The target was the flagellar protein FlgN from Rhodospirillales, or possibly one domain of it. The site was a largely helical surface that mixed hydrophobic and charged side chains, and the binder was a nanobody.

Target sequence: MNPNNKVNDLITVTGRLIEILARENEALSERDIGVVHKLLDEKAALSRVYETRFKCLAENPEILAQTDFELRDQLREVGKHVESLIDKNAKLLRTAIETNQRVIDMIAEAVKEQQPSAGTYGANAVTAQDGAAAGGRRVSLSLDQTL

Starting nanobody: DVQLVESGGGLVQAGGSLRLSCAASGFTFRILLMYWGRQAPGKGREWVSGISTGKGKTAYASSVKGRFTISRDNAKNTLYLQMNNLKPEDTALYYCVKIVRSPSVPTPIPVFLWYWGQGTQVTVSS

A model of the two together, with the target as the first chain:
Amino acid sequence: MNPNNKVNDLITVTGRLIEILARENEALSERDIGVVHKLLDEKAALSRVYETRFKCLAENPEILAQTDFELRDQLREVGKHVESLIDKNAKLLRTAIETNQRVIDMIAEAVKEQQPSAGTYGANAVTAQDGAAAGGRRVSLSLDQTL
Amino acid sequence: DVQLVESGGGLVQAGGSLRLSCAASGFTFRILLMYWGRQAPGKGREWVSGISTGKGKTAYASSVKGRFTISRDNAKNTLYLQMNNLKPEDTALYYCVKIVRSPSVPTPIPVFLWYWGQGTQVTVSS
């Protein structure tokens, strides 16, 4: 594949990731858990392609050697943009996870005060709030995103 | 805070040699790719040489192949450029670039960070 085409392809994939991240960040800010959930599969798929394409570029320094400077600058600029969105995404997700942890802690403390059937509730609180153990509003975030 | 500092530039006669280095401080992320670029006065930027961290694969611009050698010291995260048989057309500001991968926790999306130095001047007199 032509080196310019490889870099253009990565720029395109990064642009699609920017769109998904912007939509997810807006949804997280608005606590729209339904939109966040609907984006999970596409976000995961684009993230894998983005990482694979970047690794190929990094493993083959001749690609950048043979790429027009304008395309190198474009790649850097979309990289800056996606970096800021990923940073914002991480902060929003961290806040949501922390909020869930406080809820788990509050439930565990209430269980210690003689709630006979709630002994298993705290262990499942993140997923149980999805599953039906409690009827409250929840944030549906992927906690297996820790890398 | 990550900073890249180039050194080893200076004034040298044609046919001479210089060894450039690019040191990083505050570096905690996995480096994927490192390269040298240069910019001569009144001219556009030129890619000079690169090296990958995984396989150690190198690449050189045709104008420097056989004269310049890129290498690295992984323990010190330092990049080197040995420049031999220097020519007046090699006169430029030489800068290093490091591209690193940092996972973005809790999101699974990696962050690919581009770090640039301010450069070190190489001047080759005839």

All structures and binding outcomes were computational predictions, and none was measured. Residues were numbered sequentially along each chain, not by an antibody scheme. Every substitution was in the nanobody, and each variant was built on and compared with the best design so far.

Round 1 combined V111W, F112N and W114T in CDR3. Val111 had packed against target Glu83 and Ile86, Phe112 against target Tyr50, Glu51 and Phe54, and Trp114 against target Phe54, Leu75 and Arg76. The variant was a far poorer predicted binder, with no reliable pose. Removing two aromatic rings from a hydrophobic patch may have been costly, as may the added bulk at 111.

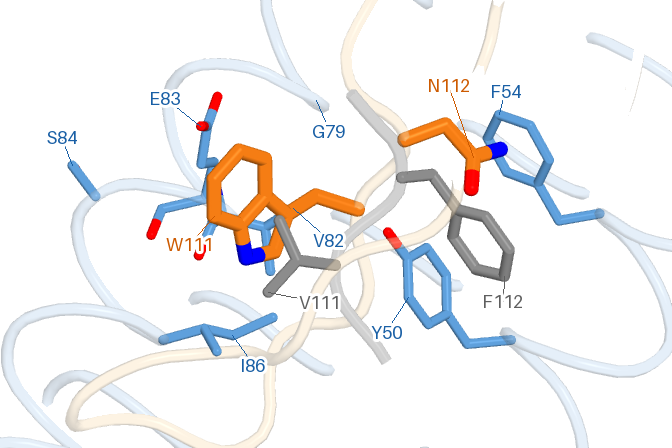
V111W and F112N overlaid on the earlier pose near target Tyr50, Phe54 and Ile86, with old side chains gray, new ones orange and target residues blue. Only one of the repeated predictions is pictured each time, with dashes for its possible hydrogen bonds; the discussion ignores those that don't recur across predictions.

Round 2 introduced Y35Q in CDR1 and P103R and P108D in CDR3. Tyr35 and Pro103 had no consistent contacts, and Pro108 only grazed target Lys43. The modelled interface deteriorated. Arg103 formed a salt bridge with target Glu51 and Gln35 brushed target Leu64, but Asp108 found no steady partner, the pose shifted, and binder Trp114 lost target Leu75. Losing two prolines may have loosened the loop.

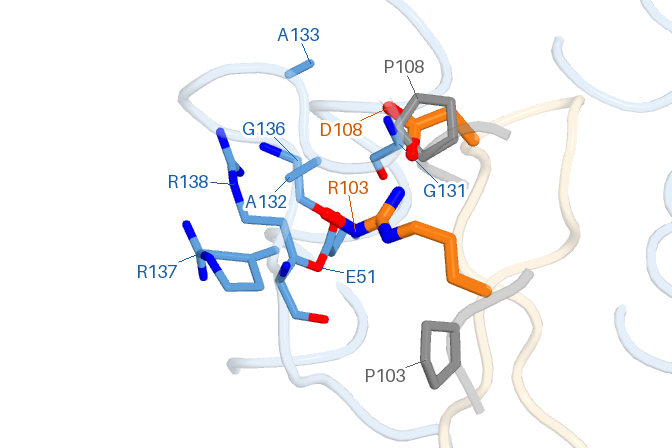
P103R and P108D near target Glu51, Arg137 and Arg138, with the old binder overlaid on the new pose.

Round 3 made V105P, P106I and P110I in CDR3. Val105 had a backbone hydrogen bond to target Arg94, Pro106 lay against target Ala90, Leu93 and Ile97, and Pro110 against target Glu51. This was a better predicted binder, and all three substitutions were kept. Ile106 packed on target Ala90, Leu93 and Arg94, Ile110 stayed on Glu51, and Pro105 had no steady contact. Binder Phe112 gained target Lys55, while binder Lys57 lost its salt bridge to target Glu62 and binder Thr107 its hydrogen bond to target Asn89. These mixed changes did not explain the gain, though rearranging the prolines may have suited the loop's shape.

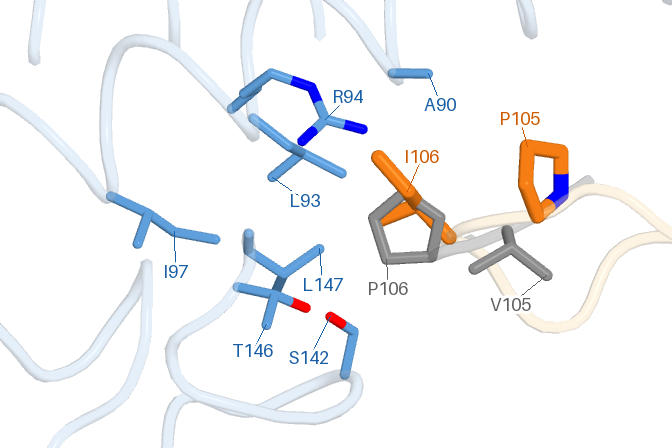
P106I and V105P beside target Ala90, Leu93, Arg94 and Ile97.

Round 4 paired S52T in CDR2 with I106V. Ser52 had rested on target Glu59, and Ile106 on target Ala90, Leu93 and Arg94. The modelled interface deteriorated sharply, leaving no dependable pose. Although both changes were conservative, threonine may have crowded its site or valine underfilled its own.

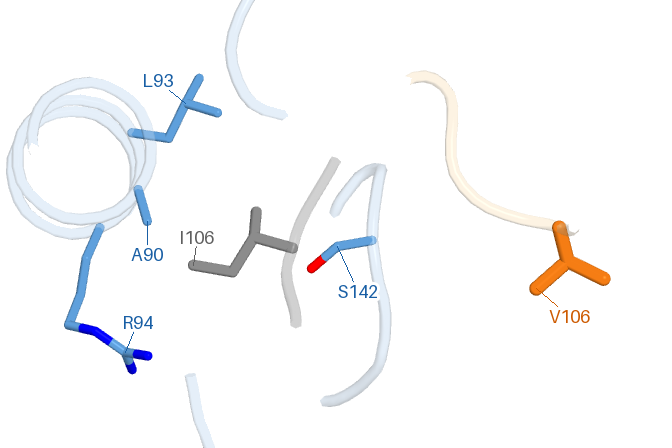
I106V overlaid on the earlier pose near target Ala90, Leu93 and Arg94.

In round 5, L32F altered a CDR1 contact with target Ala58, and I109V a CDR3 contact with target Leu17, Leu21, Lys43 and Ile86. The result was a much poorer predicted binder that could not be placed with confidence. Either extra bulk at 32 or shorter reach at 109 could have been responsible.

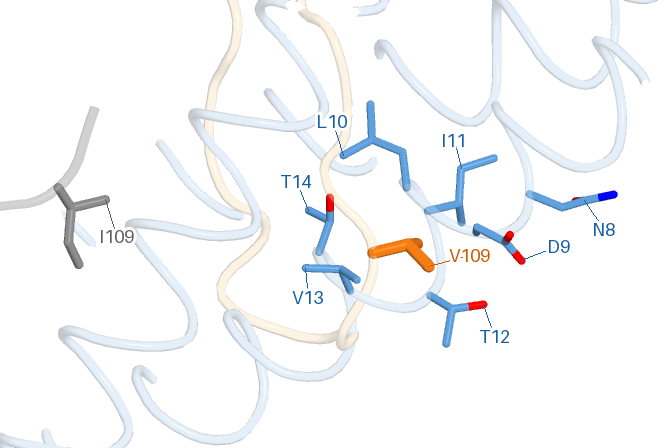
I109V overlaid on the earlier pose, with target Leu10, Ile11 and Val13 drawn.

Round 6 tested A59S in CDR2 and R101Y in CDR3. Ala59 had packed on target Pro61 and Glu62, and Arg101 had formed a salt bridge with target Glu51. The modelled interface deteriorated greatly, and no pose was credible. Tyrosine could not supply the lost charge, a plausible cause that was not separated from A59S.

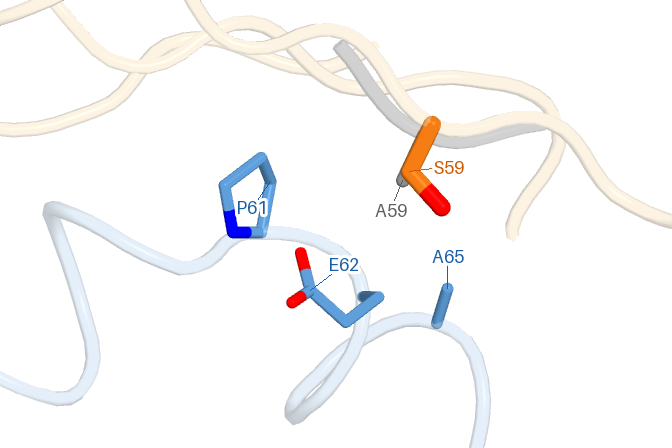
A59S overlaid on the earlier pose near target Pro61, Glu62 and Ala65.

Round 7 combined I106D and L113F, replacing CDR3 residues that touched target Ala90, Leu93 and Arg94, and target Glu83, respectively. The variant was a far poorer predicted binder with an uncertain pose. A carboxylate was probably ill suited to the nonpolar Ala90 and Leu93, though Phe113 may also have contributed.

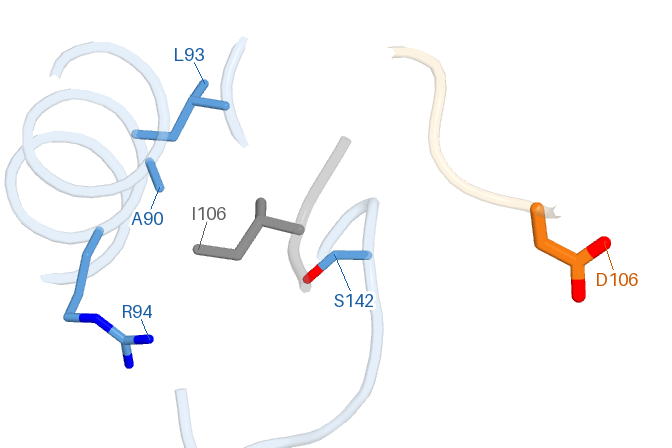
I106D overlaid on the earlier pose near target Ala90, Leu93 and Arg94.

Round 8 made S52V, I110D and L113I, at positions facing target Glu59, Glu51 and Glu83, respectively. The modelled interface deteriorated severely, and no reliable pose emerged. Repulsion between Asp110 and target Glu51 was one possible cause among the three changes.

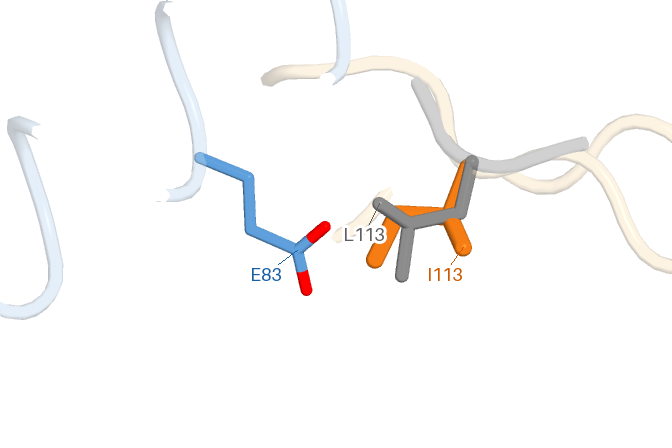
L113I overlaid on the earlier pose beside target Glu83.

Round 9 tested L113R alone, where leucine had packed against target Glu83. The modelled interface improved, and the substitution was carried forward. Arg113 retained that packing and formed salt bridges with target Glu83 and Asp87, so a long, positive side chain apparently suited this acidic patch. In the framework, binder Arg45 gained a backbone hydrogen bond with target Arg72 and a salt bridge with target Asp73, and binder Trp47 reached target Pro61.

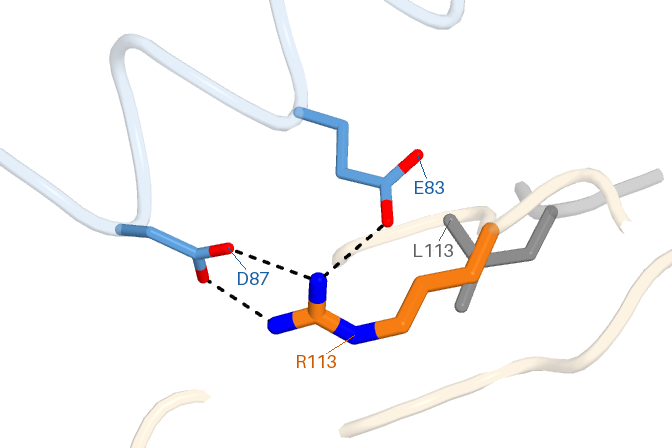
L113R beside target Glu83 and Asp87.

Round 10 introduced I109Y, where isoleucine now contacted target Lys43 and Ile86. This was a much poorer predicted binder. Tyr109 hydrogen-bonded to Lys43 and packed on it and target Ser47, but left Ile86, while binder Trp114 lost a backbone hydrogen bond with target Lys80. The new polar contact seemingly did not offset the lost hydrophobic fit.

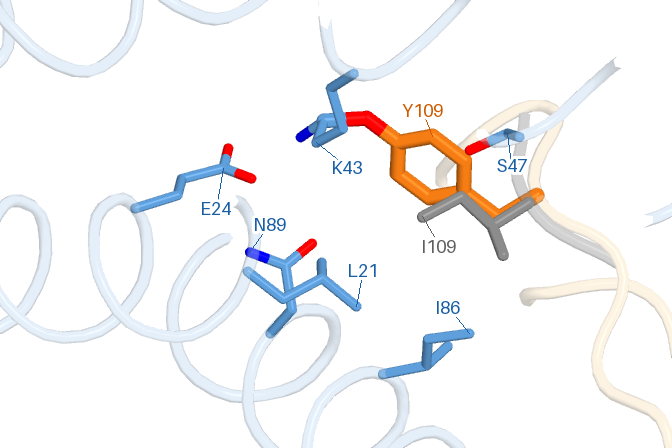
I109Y among target Lys43, Ser47 and Ile86.

Round 11 replaced the same isoleucine, between target Lys43 and Ile86, through I109K. The modelled interface deteriorated sharply. The pose shifted, and Lys109 made hydrogen bonds involving backbone atoms with target Glu51 and Thr146. Binder Arg101 lost its salt bridge, and binder Arg45 and Trp47 lost their recently gained contacts with target Arg72 and Pro61. Together with the tyrosine and valine variants, this suggested that the site suited isoleucine's size and nonpolar character.

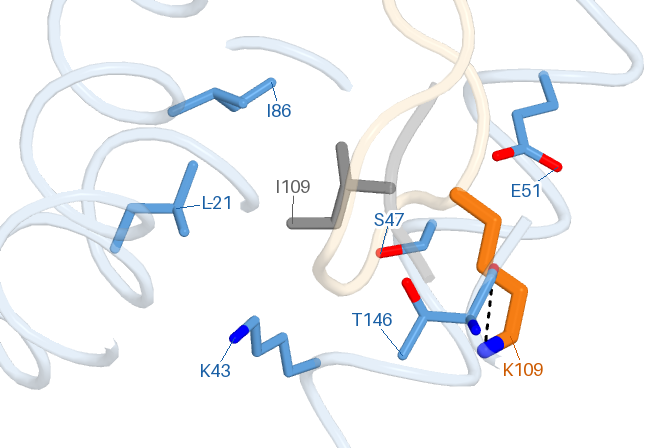
I109K with target Lys43, Glu51, Ile86 and Thr146.

Round 12 combined P103R, S104N and V111I in CDR3. Pro103 had no steady partner, Ser104 grazed target Ala90, and Val111 packed on target Glu83 and Ile86. The variant was a poorer predicted binder. Arg103 and Asn104 only brushed target Leu147 and Ala90, respectively, and Ile111 kept Ile86 alone. Binder Arg45 and Trp114 lost backbone hydrogen bonds with target Arg72 and Lys80, perhaps because the loop sat differently.

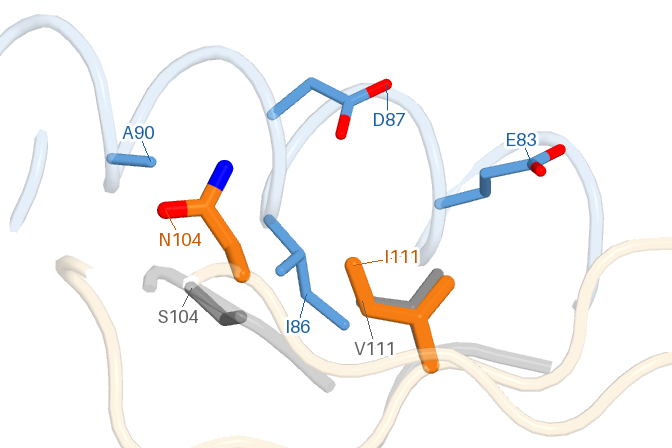
V111I and S104N near target Glu83, Ile86 and Ala90.

Round 13 made K57R in CDR2, the reversion I110P, and V111I. Lys57 had a hydrogen bond to target Asn60, packing on Pro61 and, in this model, a salt bridge with Glu62. Ile110 touched target Glu51, and Val111 target Glu83 and Ile86. The modelled interface deteriorated greatly. Arg57 kept Asn60 and Pro61 but not Glu62, Pro110 stayed on Glu51, and Ile111 held only Ile86. Binder Arg101 approached the like-charged target Lys55, and binder Trp114 again lost its bond with target Lys80. Weaker charge pairing may have contributed.

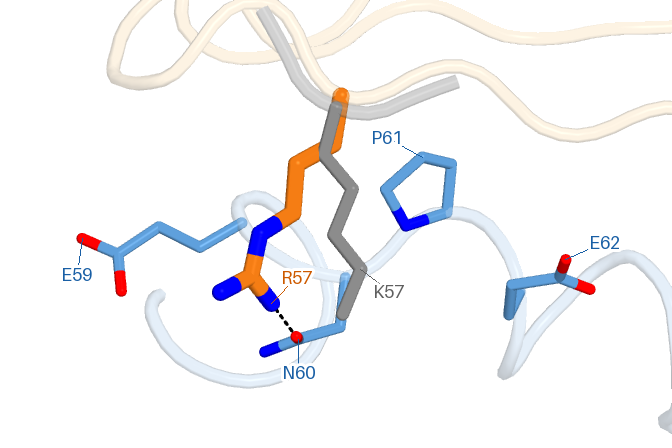
K57R beside target Asn60, Pro61 and Glu62.

Round 14 paired L32V, at the contact with target Ala58, with V111I, at the contact with target Glu83 and Ile86. The variant was a better predicted binder, and both substitutions were retained. Val32 stayed on Ala58, while Ile111 reached target Tyr50 and Val82 as well as Glu83 and Ile86. Binder Ser104 gained packing on Ile86, and binder Phe112 a backbone hydrogen bond with Tyr50. Fuller packing probably helped, but Ile111 had not made these contacts in rounds 12 and 13, so its effect seemed to depend on the accompanying changes.

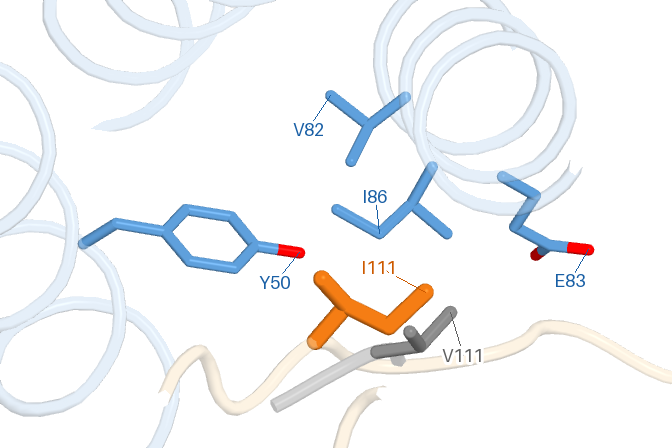
V111I among target Tyr50, Val82, Glu83 and Ile86.

Round 15 tested R101S alone, at the salt bridge with target Glu51. This was a far poorer predicted binder, lacking a dependable pose. Neither serine nor the earlier tyrosine offered a positive charge, which suggested that this pairing helped anchor CDR3.

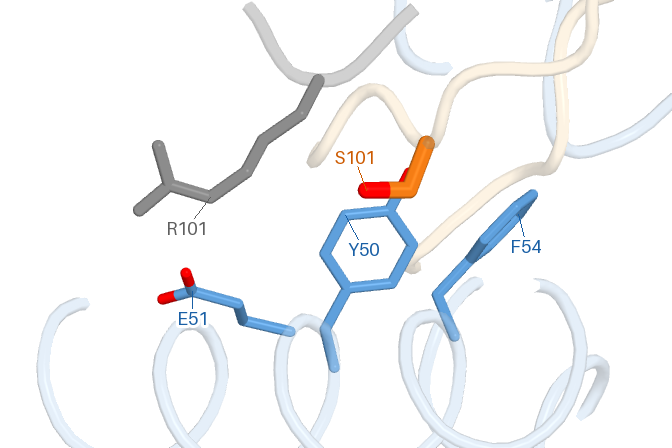
R101S overlaid on the earlier pose near target Tyr50, Glu51 and Phe54.

Round 16 combined K55R in CDR2 with I99F in CDR3. Binder Lys55 had no steady contact, whereas Ile99 packed on target Phe54. The modelled interface deteriorated severely, and the pose became uncertain. The change at the contacting position seemed the likelier cause.

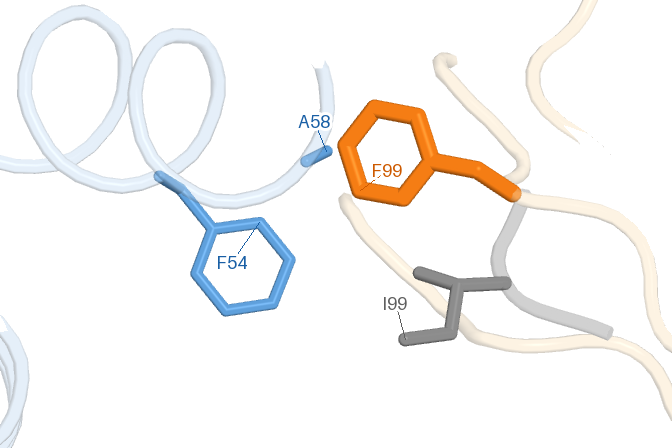
I99F near target Phe54 and Ala58.

Round 17 made L33H in CDR1 and W114A. Leu33 had touched target Ala58, while Trp114 packed on target Phe54, Leu75 and Arg76 and had a backbone hydrogen bond with target Glu83. The result was a much poorer predicted binder with no credible pose. Loss of the large indole ring was a likely cause, although His33 also put a polar group at a nonpolar contact.

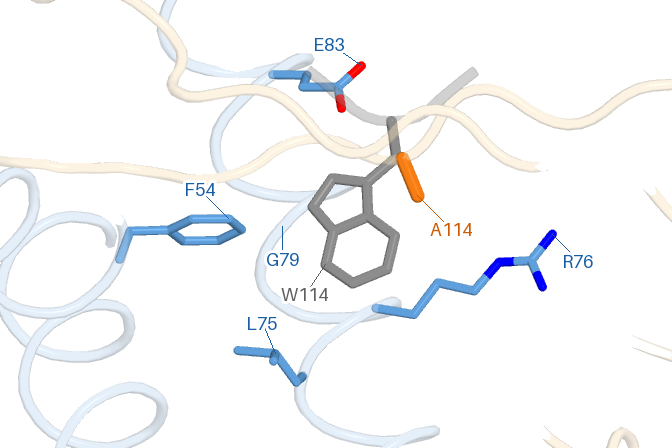
W114A overlaid on the earlier pose near target Phe54, Leu75 and Arg76.

Round 18 isolated I99F, at the contact with target Phe54. The modelled interface deteriorated sharply, without a reliable pose. This substitution was therefore sufficient to account for round 16, possibly because the ring was too large for the space beside Phe54.

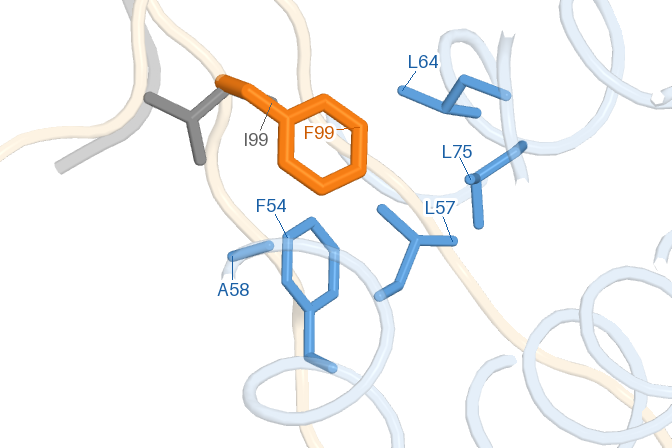
I99F overlaid on the earlier pose near target Phe54, Leu57 and Leu75.

The best design overall came from round 14 and carried L32V, V105P, P106I, P110I, V111I and L113R. It was a far better predicted binder than the starting nanobody, and its interface was modelled with confidence.

Final sequence: DVQLVESGGGLVQAGGSLRLSCAASGFTFRIVLMYWGRQAPGKGREWVSGISTGKGKTAYASSVKGRFTISRDNAKNTLYLQMNNLKPEDTALYYCVKIVRSPSPITPIIIFRWYWGQGTQVTVSS

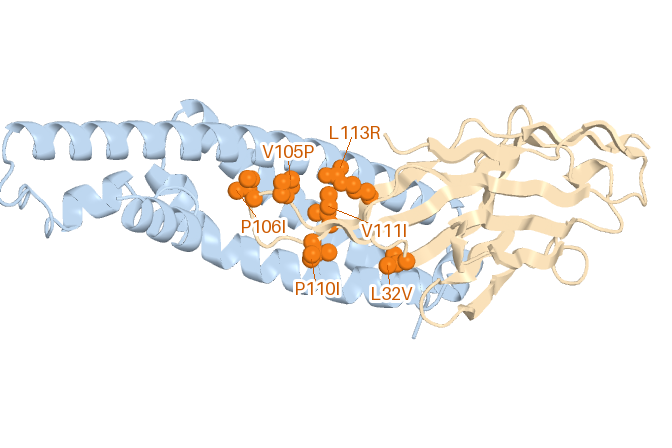
The final complex, with the target pale blue, the binder pale orange and side chains that differ from the start as orange spheres.

The predictions favored a hydrophobic CDR3 flanked by positive charges. Binder Phe112 and Trp114 supplied aromatic rings around target Phe54. Isoleucines fitted at binder position 99 against target Phe54, at 106 against Ala90 and Leu93, at 109 against Lys43 and Ile86, and at 111 against Tyr50, Val82 and Ile86. Arginine was favored at binder position 101, opposite target Glu51, and at 113, opposite target Glu83 and Asp87. Outside CDR3, aliphatic binder residues 32 and 33 covered target Ala58, CDR2 met target residues 59 to 62, and framework Arg45 and Trp47 engaged target Asp73 and Pro61 to Arg72, respectively. Single substitutions argued against phenylalanine at 99, tyrosine or lysine at 109, and serine at 101. Combined ones argued, less directly, against acidic residues at 106 or 110 and against removing the aromatic rings at 112 and 114.